The target is a bacterial DUF2004 domain-containing protein, or one domain of it, with the sequence: MVSNADEIAKREKAARAAIRHAFGTEEDEFGATLFVSHHIDEIDANYWQAHLGSNKPEPVQILDLLELRSHWGDDGDDGIEVFDFTLPDSVTDYVLSVRFDEAGEVEDISMES

The starting design, a 69-residue minibinder, has the sequence: NRIREELEKKIEHVAKLLYVKNQTLDRRYKRLMKKSGINLEEEYEREKAIAIAKAEAEVRALEELKAAV

The predicted pose of the binder on its target:
Amino acid sequence: MVSNADEIAKREKAARAAIRHAFGTEEDEFGATLFVSHHIDEIDANYWQAHLGSNKPEPVQILDLLELRSHWGDDGDDGIEVFDFTLPDSVTDYVLSVRFDEAGEVEDISMES
Amino acid sequence: NRIREELEKKIEHVAKLLYVKNQTLDRRYKRLMKKSGINLEEEYEREKAIAIAKAEAEVRALEELKAAV
């Protein structure tokens, strides 16, 4: 219980680091890289101005704006295998999902709806 | 010319989003089947068809705009 909460916090931190590391790489074509490019083009500049103070955000600003929406697993809704991140205020139906393997390492980063 | 190139980029982008939606539906379908033991194949096929149709409509609109330039 306390150890689960600690593991969740650890994995959220690792997921955010993995997202930053993956951004811009060829292997991330359908992950953080697509998430950023899609949302830069599709979200109104007013949103970016309100949340970031700029109507033309840099990618790192968008990645920093991500919120953890939920975590779940293949076996249940309270699992710790997948962490779904998205943008504040429900501006998008898309999430950026980070999946962990059995060893607790990031296995996959993918844009999902 | 420049407008056509922009439309081609948008078409490629929509194609990537369709791929993302197909992968998303596959993953969620497998999870629901595993978790519940309930066959959701009809709902899966319906949602997949809706997502595909939406993406195809967007591509068709962009292709028509590209052809008009």

The site on the target comprises helical residues L34, S37 and H38, strand residues W72, D108 and S110 to E112, and loop residues E29, F30, G73 to D77, Y94 and S113. All structures and outcomes here are computed: a prediction of the interface, rather than an experiment, decides how each mutant fares. Each mutant is made from, and compared with, the best design so far, termed the incumbent. Mutations always refer to the binder.

The first mutant carries L17S and R31L in helix 1. The starting design cannot be placed reliably on the target, so neither original residue has assignable contacts. Predicted affinity decreases. The mutant's placement is also uncertain, leaving no structural explanation.

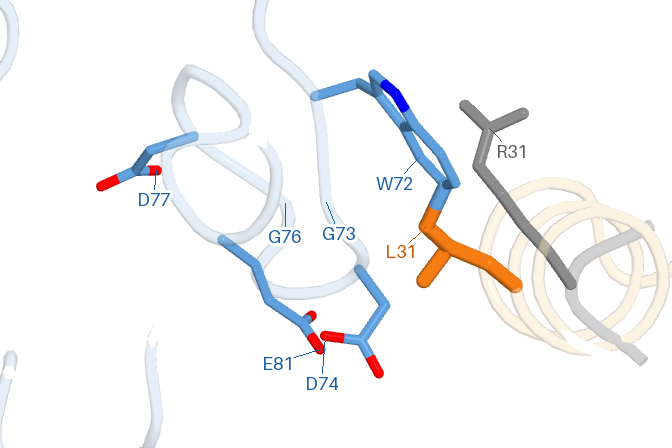
R31L near target W72, D74 and D77, with the old side chain in gray, the new one in orange and target residues in blue. These views use one predicted model apiece and draw its polar contacts as dashes; the text goes by what most predictions agree on, which may be fewer bonds.

V20R and K35N alter two other helix 1 residues whose partners are likewise undefined. This pair lowers predicted affinity, and again no dependable binding mode emerges to interpret.

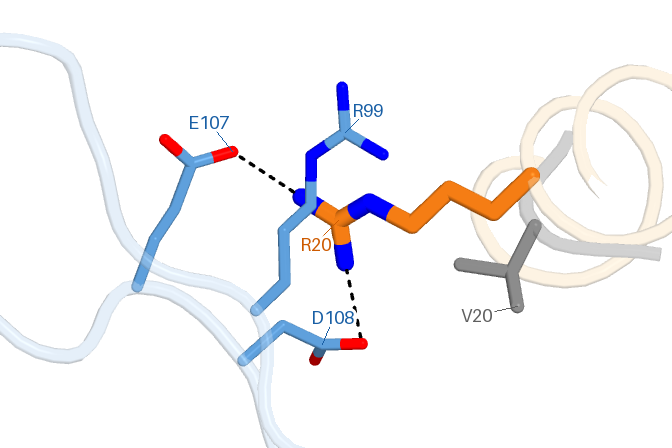
V20R near target R99, E107 and D108, with the old binder superimposed on the new pose.

R27K exchanges one basic residue for another in helix 1, still without known contacts. Predicted affinity increases, and the mutant becomes the incumbent. The binder now adopts a defined position, with K27 forming a hydrogen bond to target S110 and a salt bridge to target E112. Lysine's compact ammonium group may fit between these strand residues better than arginine's broad guanidinium.

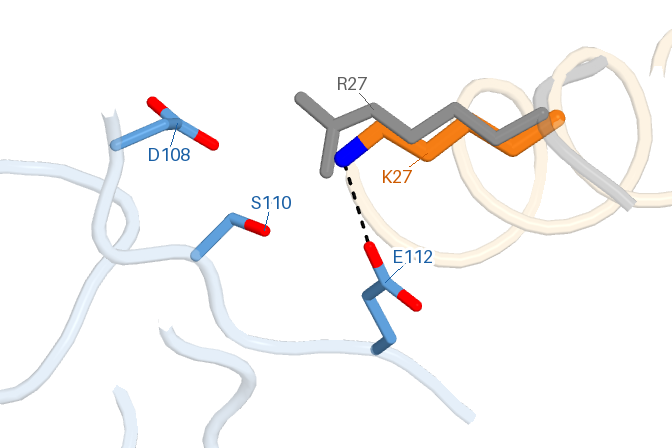
R27K with target D108, S110 and E112.

H13K is next combined with the reversion K27R. Binder H13 packs against and hydrogen-bonds to target H38, while K27 engages target S110 and E112. Predicted affinity falls, and the complex is again poorly defined. Undoing R27K could account for this, so the effect of H13K is unresolved.

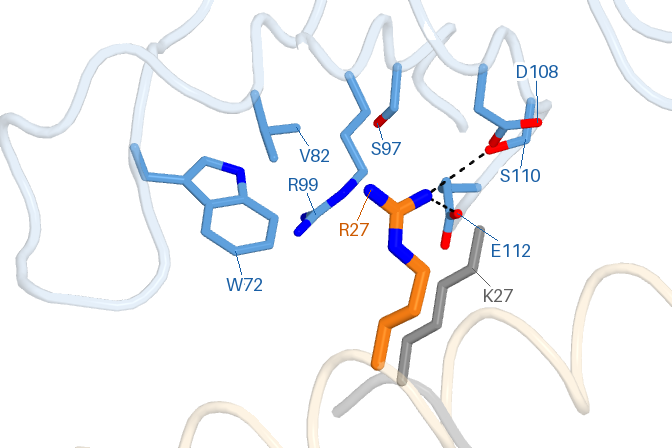
K27R with target D108, S110, E112 and neighboring residues.

K35R replaces a helix 1 lysine that forms a salt bridge with target D77. Predicted affinity is essentially unchanged, and the incumbent stays. Arginine keeps the bridge and also rests against target G76, suggesting that either cation suits this acidic loop.

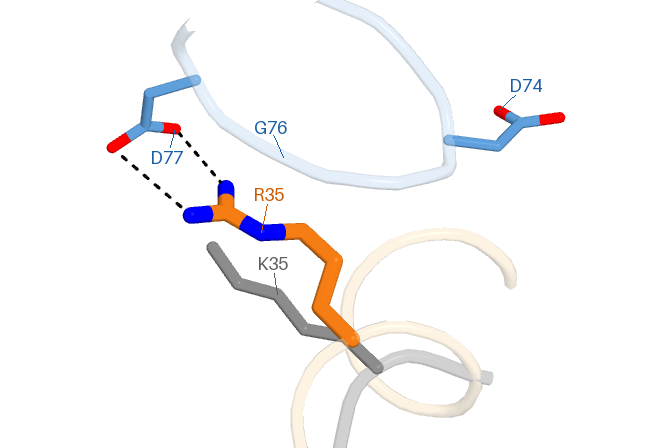
K35R beside target D74, G76 and D77.

L17R and K34N replace a leucine lying against target H38 and a lysine paired with target D74. The result is a decrease in predicted affinity, with no reliable placement. Putting charge at a packing position and removing it beside the acidic loop are both plausible causes.

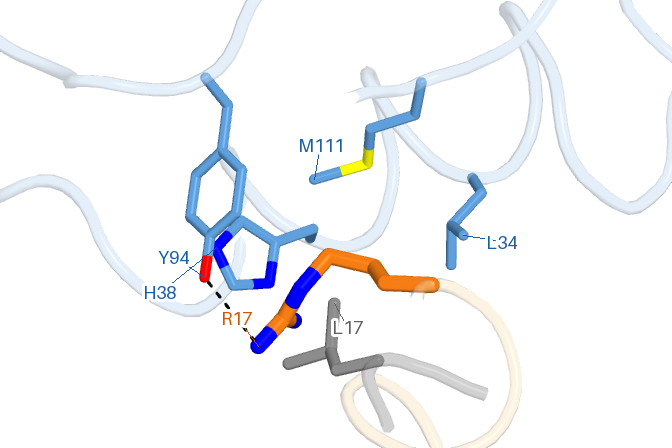
L17R near target L34, H38, Y94 and M111.

Y19H changes the helix 1 tyrosine that contacts target F30. Predicted affinity stays about level, and the mutation is not retained. Histidine still meets the phenyl ring, so a smaller aromatic appears sufficient in this background.

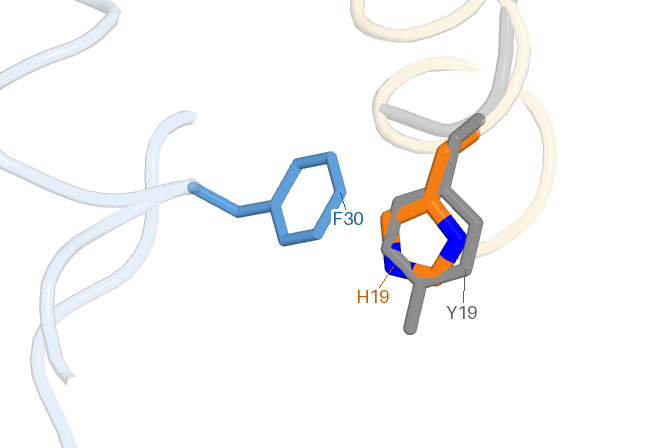
Y19H beside target F30.

K16L is paired with K34R. Binder K16 lies along target E29, F30 and L34 and forms a salt bridge with E29, while binder K34 pairs with target D74. Predicted affinity decreases, and the binding mode becomes uncertain. Leucine cannot reproduce lysine's combination of an aliphatic stem and a charged tip, although K34R may also contribute.

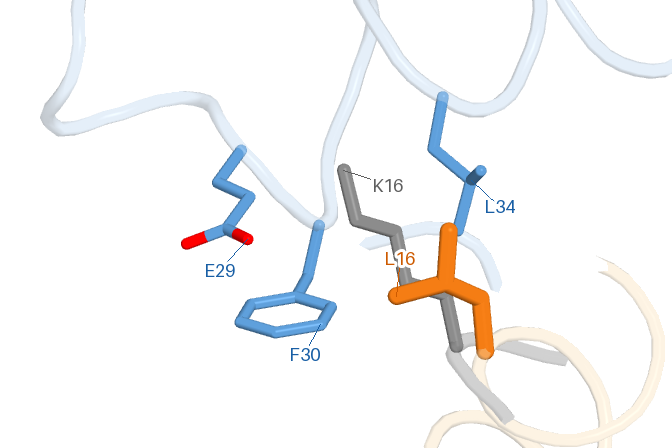
K16L with target E29, F30 and L34.

R2Y, at an N-terminal position without persistent target contact, accompanies K35R, at the lysine paired with target D77. Predicted affinity increases markedly, and both mutations are carried forward. R35 keeps the bridge and adds packing against target G76, while binder K21 loses a hydrogen bond to target Y94. Because K35R alone made little difference, the gain seems to require R2Y, alone or in combination. Y2 has no stable target partner, so the contacts do not explain it.

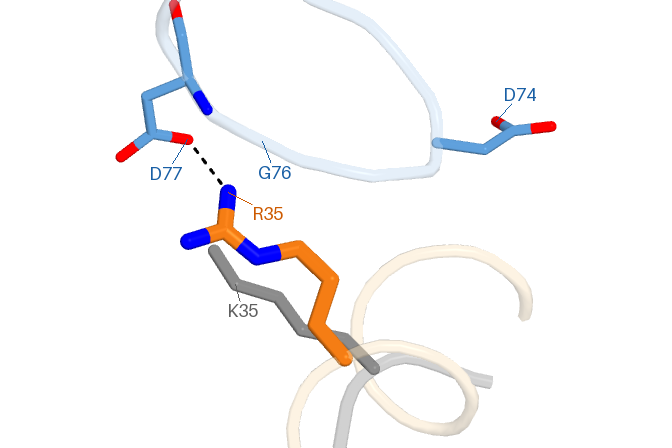
K35R, introduced with R2Y, beside target D74, G76 and D77.

T24S and I38K follow. Binder T24, in helix 1, packs against target E112 and S113 and hydrogen-bonds to the S113 backbone; loop residue I38 makes no lasting contact. Predicted affinity rises, and both mutations enter the incumbent. S24 keeps the hydrogen bond and the E112 packing, and K38 remains unengaged. Binder R35 gains hydrogen bonds to the backbone of target G73 and D74, while binder R31 loses a salt bridge to target D77. Removing threonine's methyl group may let the helix settle differently, though this pair does not separate the two mutations.

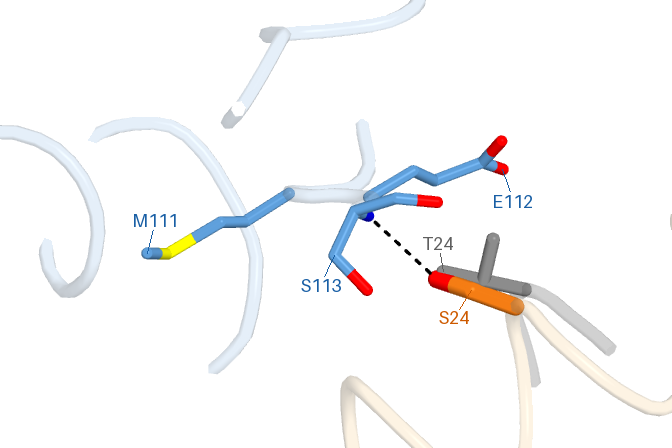
T24S with target M111, E112 and S113.

Y19H is made again in this incumbent, where the tyrosine still rests on target F30. This time predicted affinity drops sharply. H19 retains the F30 contact, binder K21 regains its hydrogen bond to target Y94, and binder K27 packs against target E112. The larger ring may matter more in the adjusted interface, but the contacts do not show why the backgrounds differ.

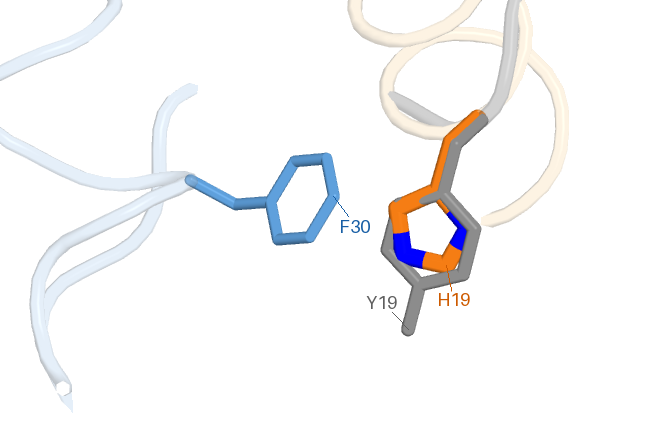
Y19H next to target F30.

K21L replaces a helix 1 lysine that only grazes target S113. A large decrease in predicted affinity follows. Leucine grazes the same residue, so direct contacts offer no explanation. Loss of positive charge near an acidic target is one possibility.

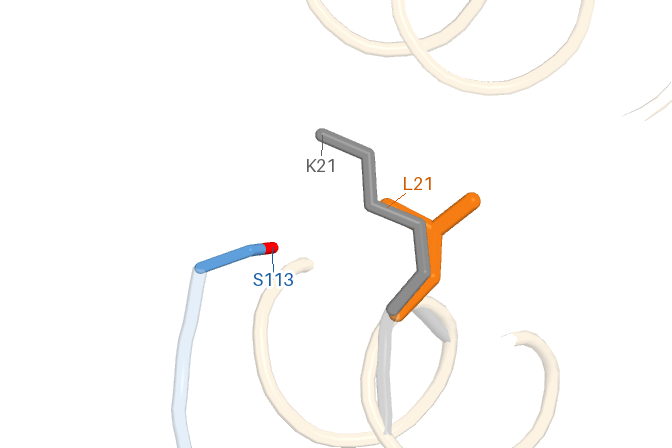
K21L near target S113.

I3L, at a position with no regular target partner, is combined with Y19H, at the contact with target F30. Predicted affinity decreases steeply. L3 stays unengaged and H19 still touches F30. Binder K21 recovers its bond to target Y94, but binder S24 and K34 lose their respective packing with target E112 and bridge to target D75. Y19H alone was similarly costly in this incumbent and is the likelier cause.

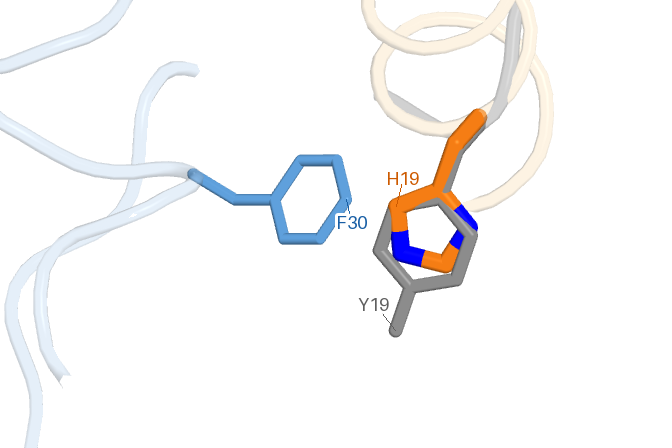
Y19H, introduced with I3L, beside target F30.

The reversion S24T is paired with K48R. S24 contacts target E112 and the S113 backbone, whereas K48, in helix 2, has no consistent partner. Predicted affinity is much lower. T24 adds packing against S113, R48 stays unengaged, and binder K27 gains a bridge to target D108. However, binder K34 and R35 lose their bridges to target D75 and D77, and R35 leaves target G76. The extra methyl group may shift the helix away from the acidic loop, although K48R cannot be excluded.

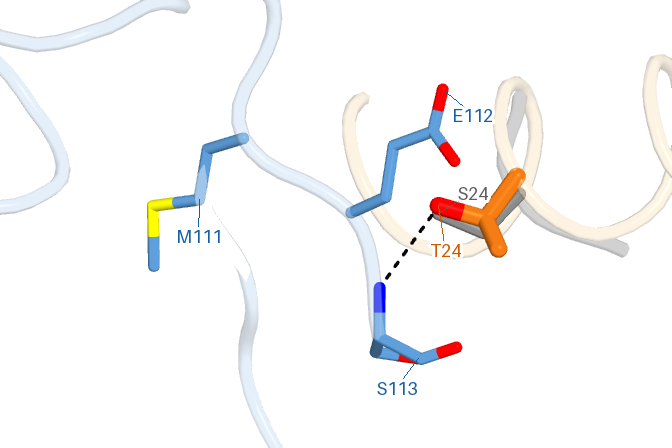
S24T, introduced with K48R, near target M111, E112 and S113.

E45Q neutralizes a helix 2 glutamate that lacks sustained target contact. Predicted affinity barely moves, and the incumbent stands. Glutamine is equally unengaged, consistent with a position outside the interface.

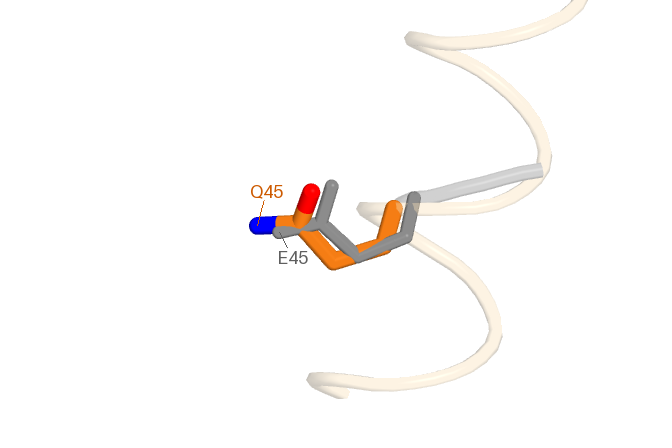
E45Q, with no target residue close enough to draw.

E42A truncates another helix 2 glutamate without a stable target partner. There is no appreciable change in predicted affinity, and the mutation is not kept. Alanine gains no contact, and this charge appears dispensable.

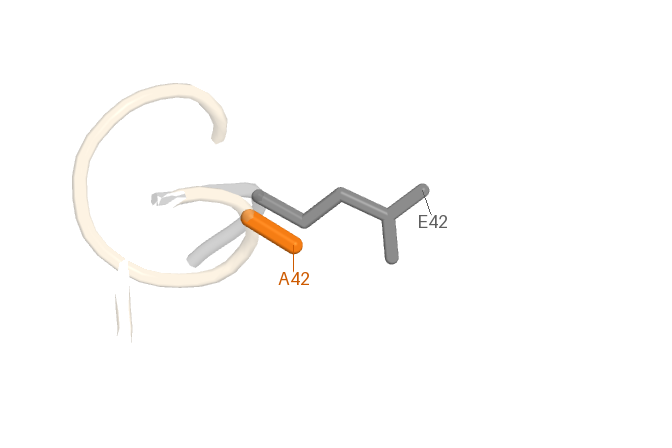
E42A, with no target residue within drawing distance.

S24T and E42A together alter the serine at target E112 and S113 and that same unengaged glutamate. Predicted affinity decreases. T24 again adds packing against S113, and binder K27 bridges to target D108. Binder V20 loses contact with target E112, and R35 loses its hydrogen bonds to target G73 and D74. Since E42A alone was neutral, threonine is probably responsible, its branched side chain perhaps disturbing contacts further along the helix.

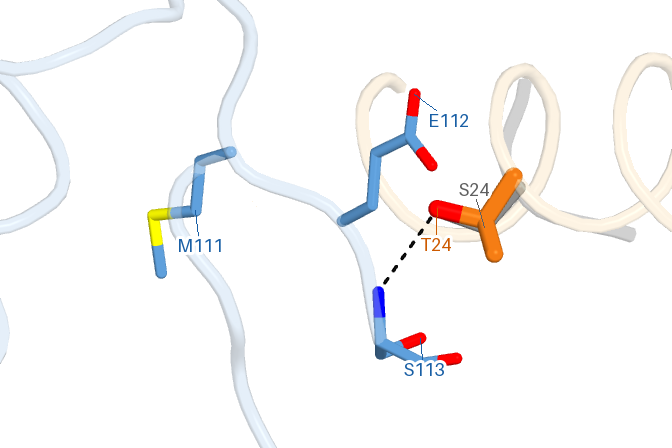
S24T, introduced with E42A, near target M111, E112 and S113.

H13T and S24T change the histidine bonded to target H38 and the serine at target E112 and S113. Predicted affinity falls substantially. T13 makes no persistent contact, T24 packs against and bonds to S113 alone, and binder R35 again loses both backbone hydrogen bonds. Threonine at position 13 is probably too short to reach H38, which may compound the cost of S24T.

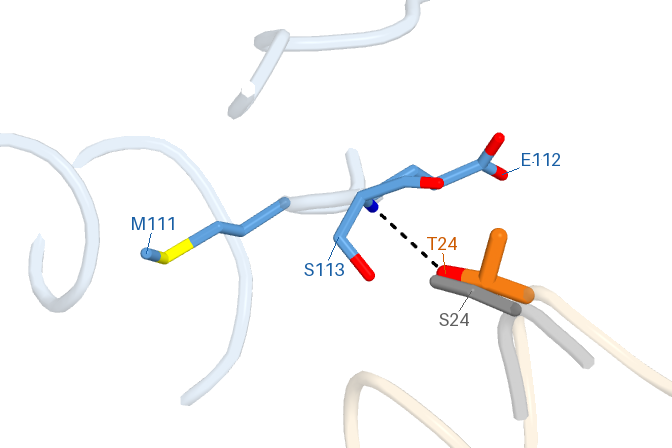
S24T, introduced with H13T, near target M111, E112 and S113.

The best design overall carries R2Y, T24S, R27K, K35R and I38K, with a confidently modelled interface and far higher predicted affinity than the start. Its sequence is: NYIREELEKKIEHVAKLLYVKNQSLDKRYKRLMKRSGKNLEEEYEREKAIAIAKAEAEVRALEELKAAV

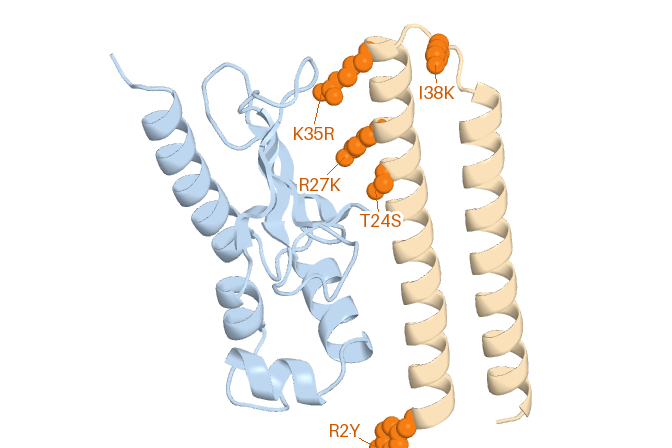
The final complex, with the target in pale blue, the binder in pale orange and side chains that differ from the start as orange spheres.

The predictions favor a binder that presents one long, largely basic helix to this acidic target. At one end of the interface, binder H13 and L17 supply a hydrogen-bonding ring and a nonpolar side chain against target H38. Binder K16 pairs with target E29 while packing against F30 and L34, and binder Y19 offers a large aromatic ring to target F30. In the middle, binder V20 packs against target M111 and E112, and binder S24 and R28 hydrogen-bond to the target S113 backbone. Serine is preferred to threonine at position 24, and lysine to arginine at position 27, opposite target E112. At the other end, binder R31 lies against target W72, while the cations K34 and R35 engage target D75 and D77, with R35 also bonding to the loop backbone.

The predictions also favor keeping Y2 and K21, although direct contacts explain neither. They disfavor leucine at position 21 and, in the improved interface, histidine at position 19. Replacing H13, K16, L17, V20, R31 or K34 also looks unfavorable, but that evidence comes only from double mutants. Neutralizing E42 or E45 in helix 2 offers no predicted benefit.